A tryptophan on a strand of the iron donor protein CyaY, from Myxococcia, offers a broad aromatic surface to the 91-residue minibinder examined here. Every effect on binding described below is computed from a model's assessment of a predicted complex, so neither structures nor outcomes are measured.

Target sequence: MEEKVYRQLVDQAFARIDAAFEDADPDLAESALSQGTLTVTFNNRLRLIISPQTPVRQIWVAFRDRAWHLDHQADTGSWVDDRGQGVELYRLVEQLAHEQAGLQIRV

Starting binder: SSEEEKIEALRKEGKRLAKKLEKLFKEAEELIKKMDPKLPEKIKFAKEVLESGKKLFKIILEILEDDPETFIAFAKIIIEHTEKLIKYVSQ

Predicted structure:
Amino acid sequence: MEEKVYRQLVDQAFARIDAAFEDADPDLAESALSQGTLTVTFNNRLRLIISPQTPVRQIWVAFRDRAWHLDHQADTGSWVDDRGQGVELYRLVEQLAHEQAGLQIRV
Amino acid sequence: SSEEEKIEALRKEGKRLAKKLEKLFKEAEELIKKMDPKLPEKIKFAKEVLESGKKLFKIILEILEDDPETFIAFAKIIIEHTEKLIKYVSQ
Repeated sequence: MEEKVYRQLVDQAFARIDAAFEDADPDLAESALSQGTLTVTFNNRLRLIISPQTPVRQIWVAFRDRAWHLDHQADTGSWVDDRGQGVELYRLVEQLAHEQAGLQIRV
Repeated sequence: SSEEEKIEALRKEGKRLAKKLEKLFKEAEELIKKMDPKLPEKIKFAKEVLESGKKLFKIILEILEDDPETFIAFAKIIIEHTEKLIKYVSQ
């Protein structure tokens, strides 16, 4: 994958996640982009950290004691972990928003 | 309390991993300086991997005190990839 294409896909993914929190109550959860890293902060103070890893064309994600390397799936437009755990970026964001903050959002 | 003791233990572990990662970054830097200059694309890739890991490390250092669990999870990923980089540049 060319770097320009990868950066465009990451920008689209980050914009999509950020948009999902625009209409959400900011007292429950808030997304913020800083230095290329997208952070979702929940009202229990836990953070979901989403960071591009450009040289390997991945998105790396961490939440508490869990972390994933995500590969882009061109056929679905999804980002799926490279270790076969079935973790997908947008569903993970939805799940954590619900579990941590009681939010029902669509990414 | 038991919760305060758990958090402080995680902060201590996070600080240990931070020191380990700083040492790995220095090792990778020195190895990259010694790479065969006839392999410019290999050198470029190695530098990019190292800089990407350093950038993420600086970001997550800001959360070590408040969210040591998330710091530890990311630090372990960066350590793993930096160790792979060291092996790659040593071939």

That tryptophan is target W60. The binder's second helix runs from target P55 past T37 to I49 and R47, while its third helix covers W60, A62 and the loop at R64. Each round makes its changes in the incumbent, the best binder so far.

Round 1 makes L56->S/I78->D. Binder L56, in helix 2, rests against target W60, which I78 in helix 3 only grazes. Predicted affinity is essentially unchanged, and the incumbent stays. S56 hydrogen-bonds to target Q53 and D78 lies against W60, so the new contacts may simply offset the lost leucine packing.

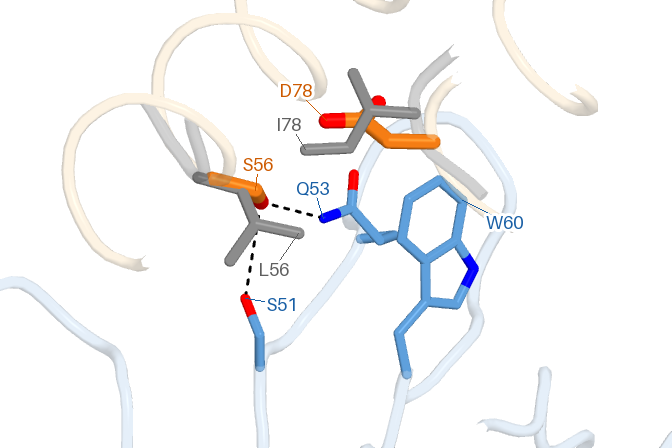
L56->S/I78->D beside target S51, Q53 and W60, with old side chains in gray, new ones in orange and target residues in blue. Dashes in these pictures mark polar contacts in a single prediction; the discussion ignores those that don't recur across predictions.

Round 2 makes A73->T in helix 3, where the alanine touches target R66. Predicted affinity rises sharply, and this design becomes the incumbent. T73 hydrogen-bonds to the backbone of target R64, although binder T70 loses its backbone-to-backbone bond with that residue. A short side chain with a hydroxyl probably suits the exposed backbone of this loop.

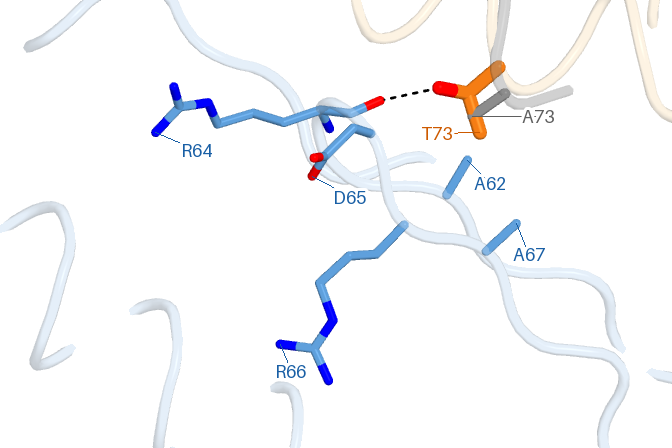
A73->T beside target R64, D65 and R66.

In round 3, D67->I replaces a loop aspartate that touches target L46 and hydrogen-bonds to the backbone of R47. Predicted affinity falls steeply. I67 contacts both residues, but its side chain cannot form a hydrogen bond. That loss probably outweighs the contacts gained nearby.

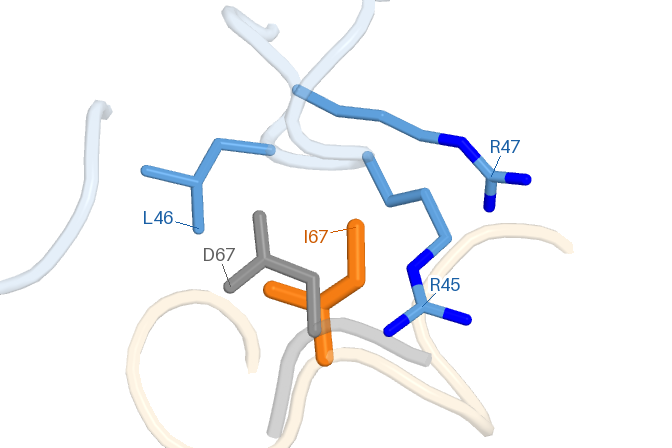
D67->I beside target L46 and R47.

Round 4 tests F45->K, at a helix 2 residue lying against target P55. Predicted affinity holds level, and the change is not kept. K45 has no lasting contact with the target, which suggests that the ring contributes little.

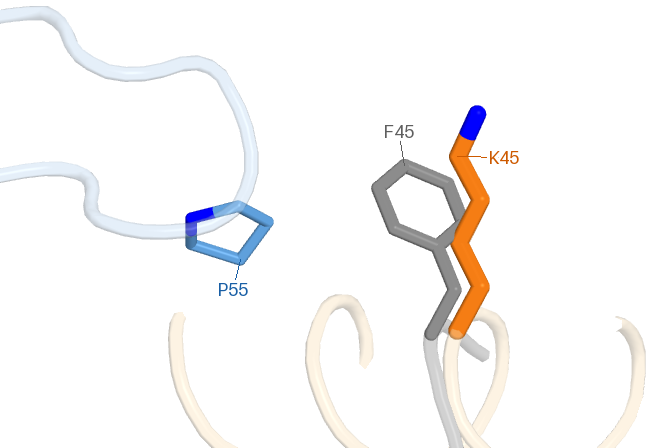
F45->K beside target P55.

In round 5, I59->L alters the helix 2 residue that meets target T37. Predicted affinity falls. L59 still meets T37, so the contacts do not explain the result, though the branching of isoleucine may fit better.

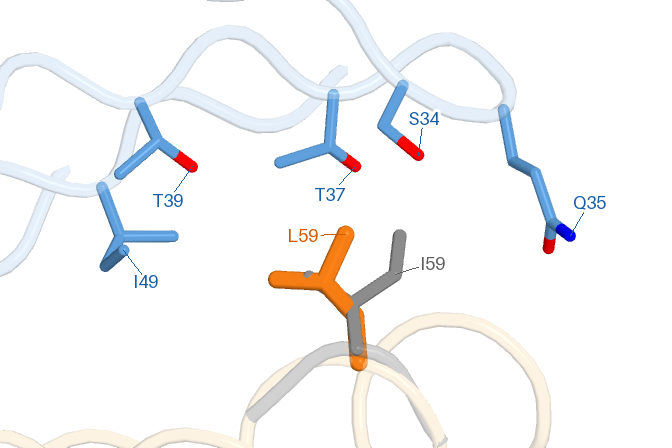
I59->L beside target Q35, T37 and I49.

Round 6 makes I77->W in helix 3, where the isoleucine sits against target W60. A large fall in predicted affinity follows. W77 reaches target A67, W68 and H69 as well as W60. Despite this wider contact, the indole is probably too bulky to let the helix settle against the strands.

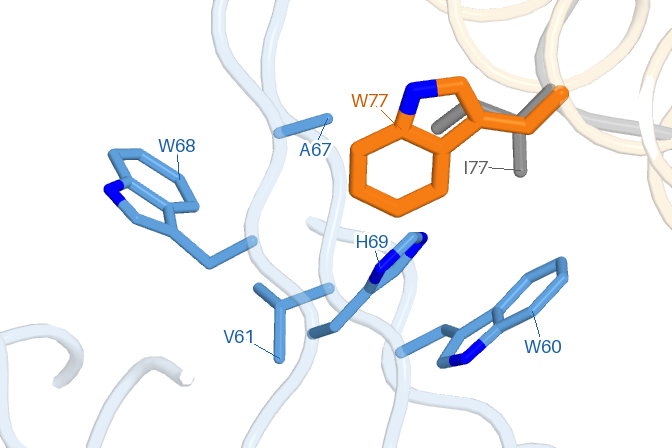
I77->W beside target W60, A67, W68 and H69.

Round 7 combines D67->E/F74->V. Binder D67 touches target L46 and bonds to the R47 backbone, while F74 in helix 3 covers target I49, W60, V61 and A62. Predicted affinity falls. E67 bonds to the backbone of both L46 and R47, but V74 only brushes A62, and the salt bridge from binder D66 to target R47 disappears. Lost nonpolar packing is a plausible cause, although the two changes are not separated.

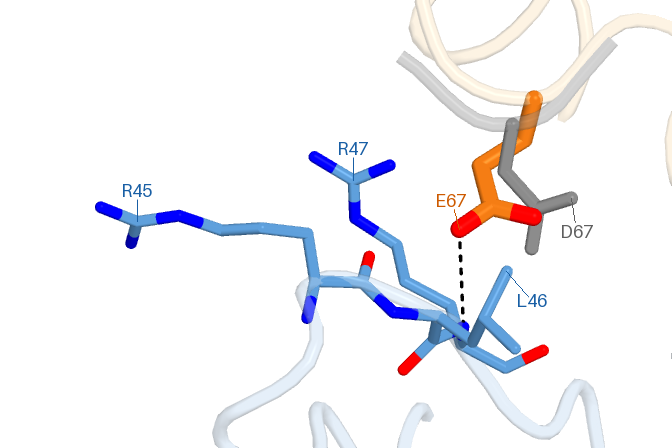
D67->E beside target L46 and R47.

In round 8, L56->R replaces a leucine that, in the incumbent, contacts target S51. The result is a fall in predicted affinity. R56 hydrogen-bonds to target T37, S51 and the Q35 backbone, while binder F74 loses touch with target V61. Those bonds may not repay the cost of confining a long, charged side chain.

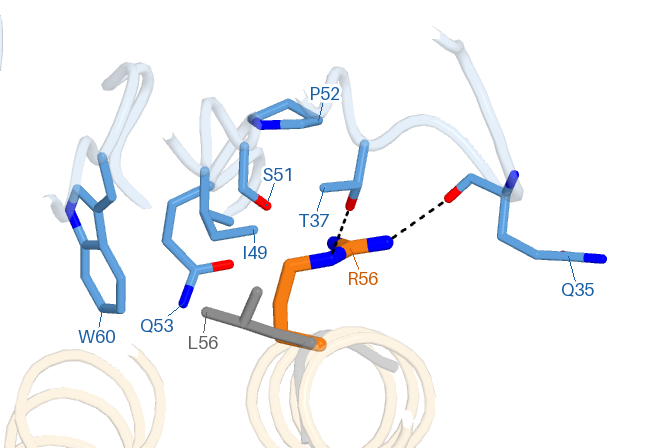
L56->R beside target Q35, T37 and S51.

Round 9 makes T70->W/H81->V, both in helix 3. Binder T70 touches target A62 and bonds to the R64 backbone, and H81 leans on target W60. Predicted affinity falls heavily. The binder can no longer be placed reliably, so its contacts are uncertain. Crowding by tryptophan at position 70 is a reasonable guess, but the valine may contribute.

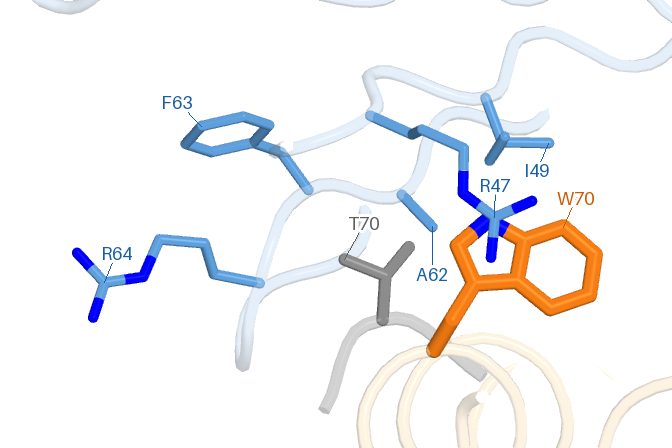
T70->W beside target I49, A62 and R64.

Round 10 pairs F45->Y/I63->L in helix 2, where F45 meets target P55 and I63 meets target R47 and I49. Predicted affinity falls. Both replacements keep these partners, but the bridge from binder D66 to target R47 is lost. Leucine may shift the packing around R47, though neither change is tested alone.

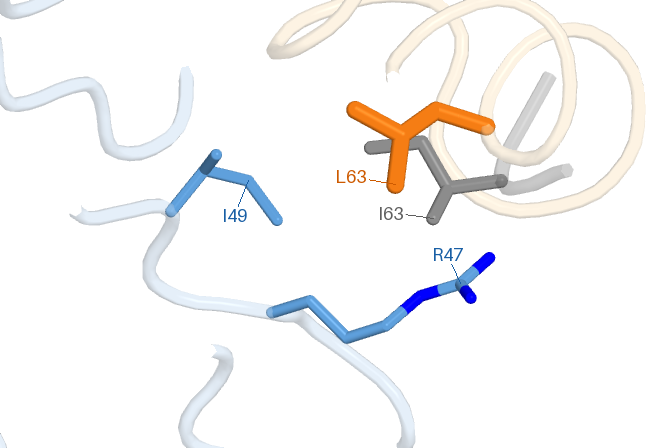
I63->L beside target R47 and I49.

In round 11, T73->R replaces the threonine bonded to the backbone of target R64. Predicted affinity falls by a wide margin. R73 bonds to the target D65 backbone instead and lies along D65, R66 and A67. The missing R64 bond, together with a positive charge near the target's arginines, probably accounts for the fall.

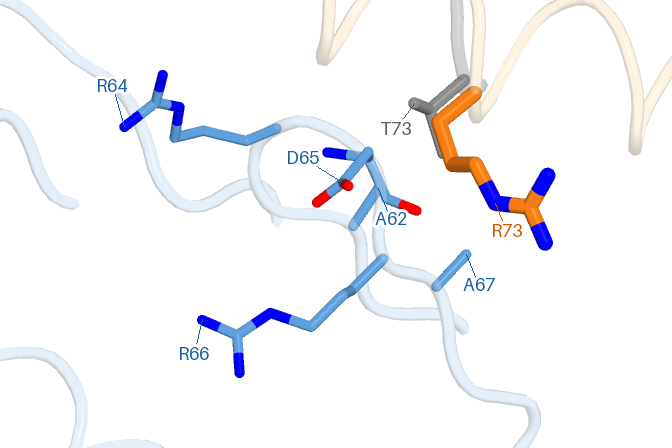
T73->R beside target R64, D65, R66 and A67.

Round 12 makes I77->S/H81->S, at two helix 3 residues that rest on target W60. Predicted affinity rises, and both serines enter the incumbent. S77 stays against W60 and adds a hydrogen bond to target H69, whereas S81 retains only a glancing contact with W60. Binder T73 now touches target R66, and the D66 salt bridge lapses. Smaller side chains may let the helix seat better, but the gain belongs to the pair.

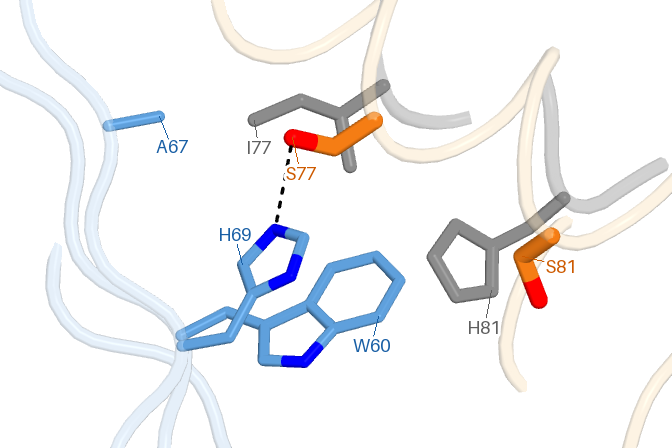
I77->S/H81->S beside target W60, A67 and H69.

Round 13 tests K55->Q in helix 2, where the lysine only skims target Q35. Predicted affinity hardly moves, and K55 is retained. Q55 makes no consistent contact, so this position appears peripheral.

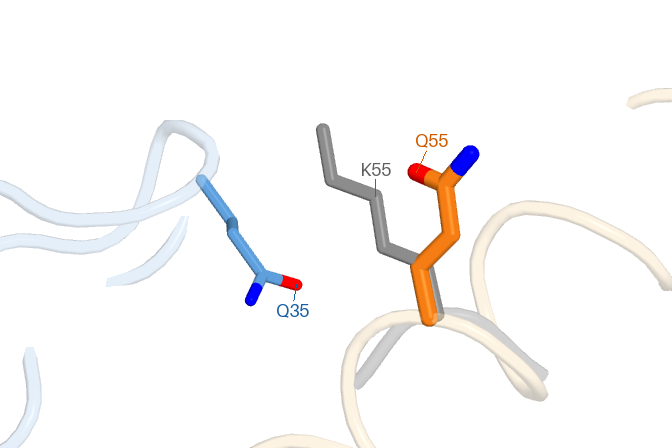
K55->Q beside target Q35.

Round 14 combines I60->T/S77->N. Binder I60, in helix 2, has no stable target partner, while S77 touches target W60 and bonds to H69. Predicted affinity falls. T60 just reaches target I49, and N77 keeps both of the serine's interactions. The contacts give no clear explanation, and either the larger asparagine or the more polar threonine could be responsible.

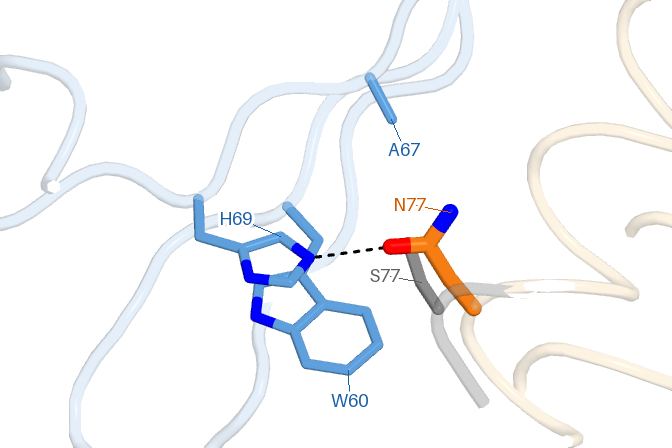
S77->N beside target W60, A67 and H69.

In round 15, E48->A removes a helix 2 glutamate that touches target P55 and lies near the like-charged target E3. Predicted affinity stays about level, so the incumbent stands. A48 keeps the P55 contact, and any repulsion it relieves is apparently minor.

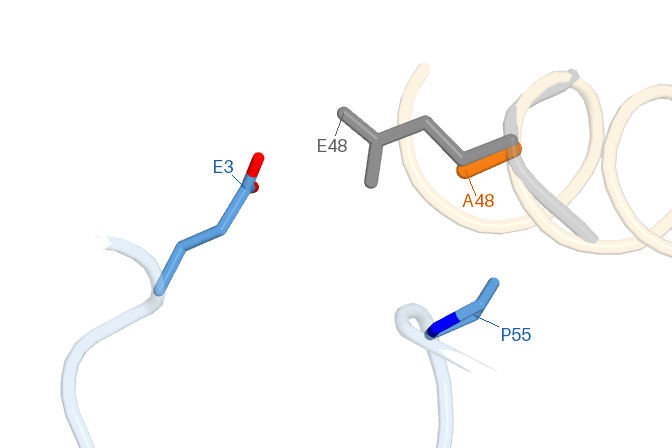
E48->A beside target E3 and P55.

Round 16 makes F74->M, at the residue covering target I49, W60, V61 and A62. Predicted affinity rises, and the methionine is carried forward. M74 keeps all these partners. Binder D66 regains its salt bridge to target R47, while binder L56 and D67 regain contact with target S51 and L46, respectively. A flexible nonpolar chain probably fills this patch while letting its neighbours settle.

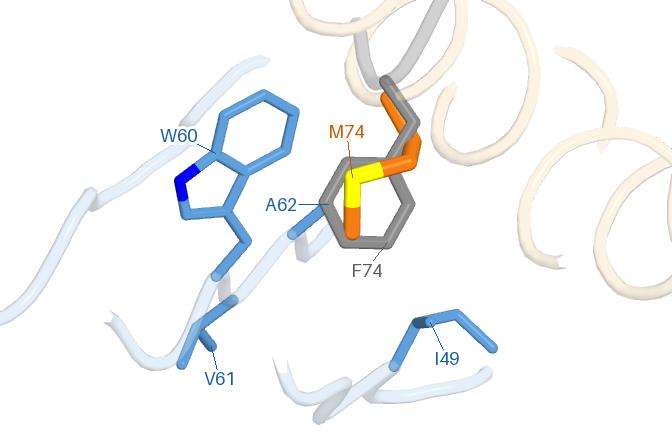
F74->M beside target I49, W60, V61 and A62.

Round 17 makes F45->I/T73->K. Binder F45 lies against target P55, and T73 bonds to the target R64 backbone while touching D65, R66 and A67. Predicted affinity falls sharply. K73 keeps the packing but loses the bond. I45 and binder E48 lose P55, and binder K55 loses target Q35. The earlier results with F45->K and T73->R point toward position 73, without isolating it here.

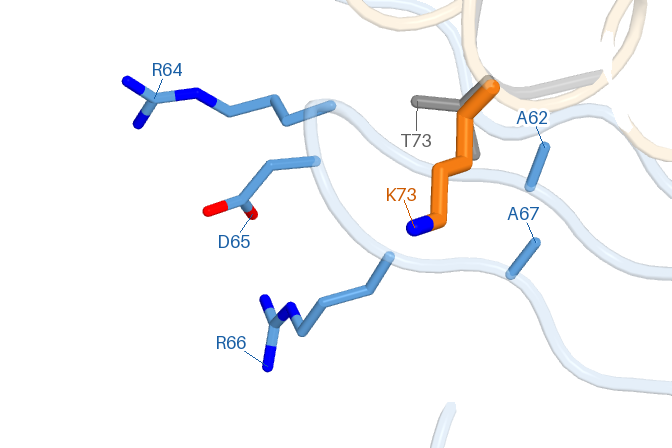
T73->K beside target R64, D65, R66 and A67.

The best design is the incumbent from round 16, carrying A73->T/F74->M/I77->S/H81->S. Its interface is modelled with confidence, and its predicted affinity is far above that of the starting binder.

Final binder: SSEEEKIEALRKEGKRLAKKLEKLFKEAEELIKKMDPKLPEKIKFAKEVLESGKKLFKIILEILEDDPETFITMAKSIIESTEKLIKYVSQ

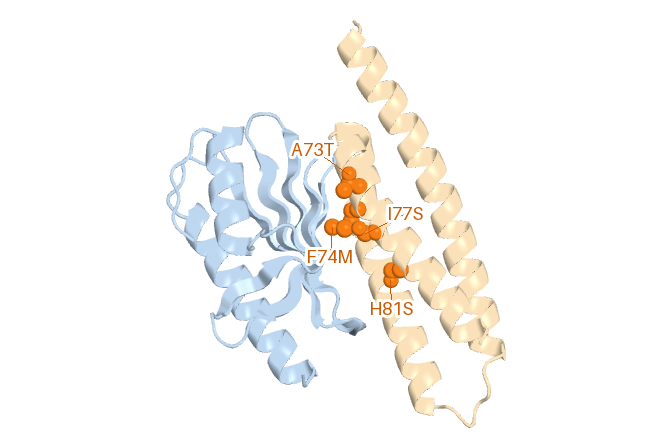
The final complex, with the target in pale blue, the binder in pale orange and the side chains that differ from the start as orange spheres.

Against this target, the predictions favor a closely fitted third helix. Binder position 73 does best with a short hydrogen-bonding side chain, threonine, directed at the target R64 backbone. Position 74 favors a long, flexible nonpolar residue over target I49, W60, V61 and A62. Serines at 77 and 81 are favored as a pair beside target W60, with S77 bonding to H69.

The predictions also support keeping binder D67 for its bond to the target R47 backbone and I59 against target T37. Evidence for keeping T70 and I63 comes only from paired changes. Binder positions 45, 48 and 55 each tolerate the single replacement tested. The changes to avoid are long positive side chains at 56 or 73, tryptophan at 77, isoleucine at 67 and, less certainly, bulk at 70 or a short side chain at 74. Reaching more target residues does not by itself raise predicted affinity.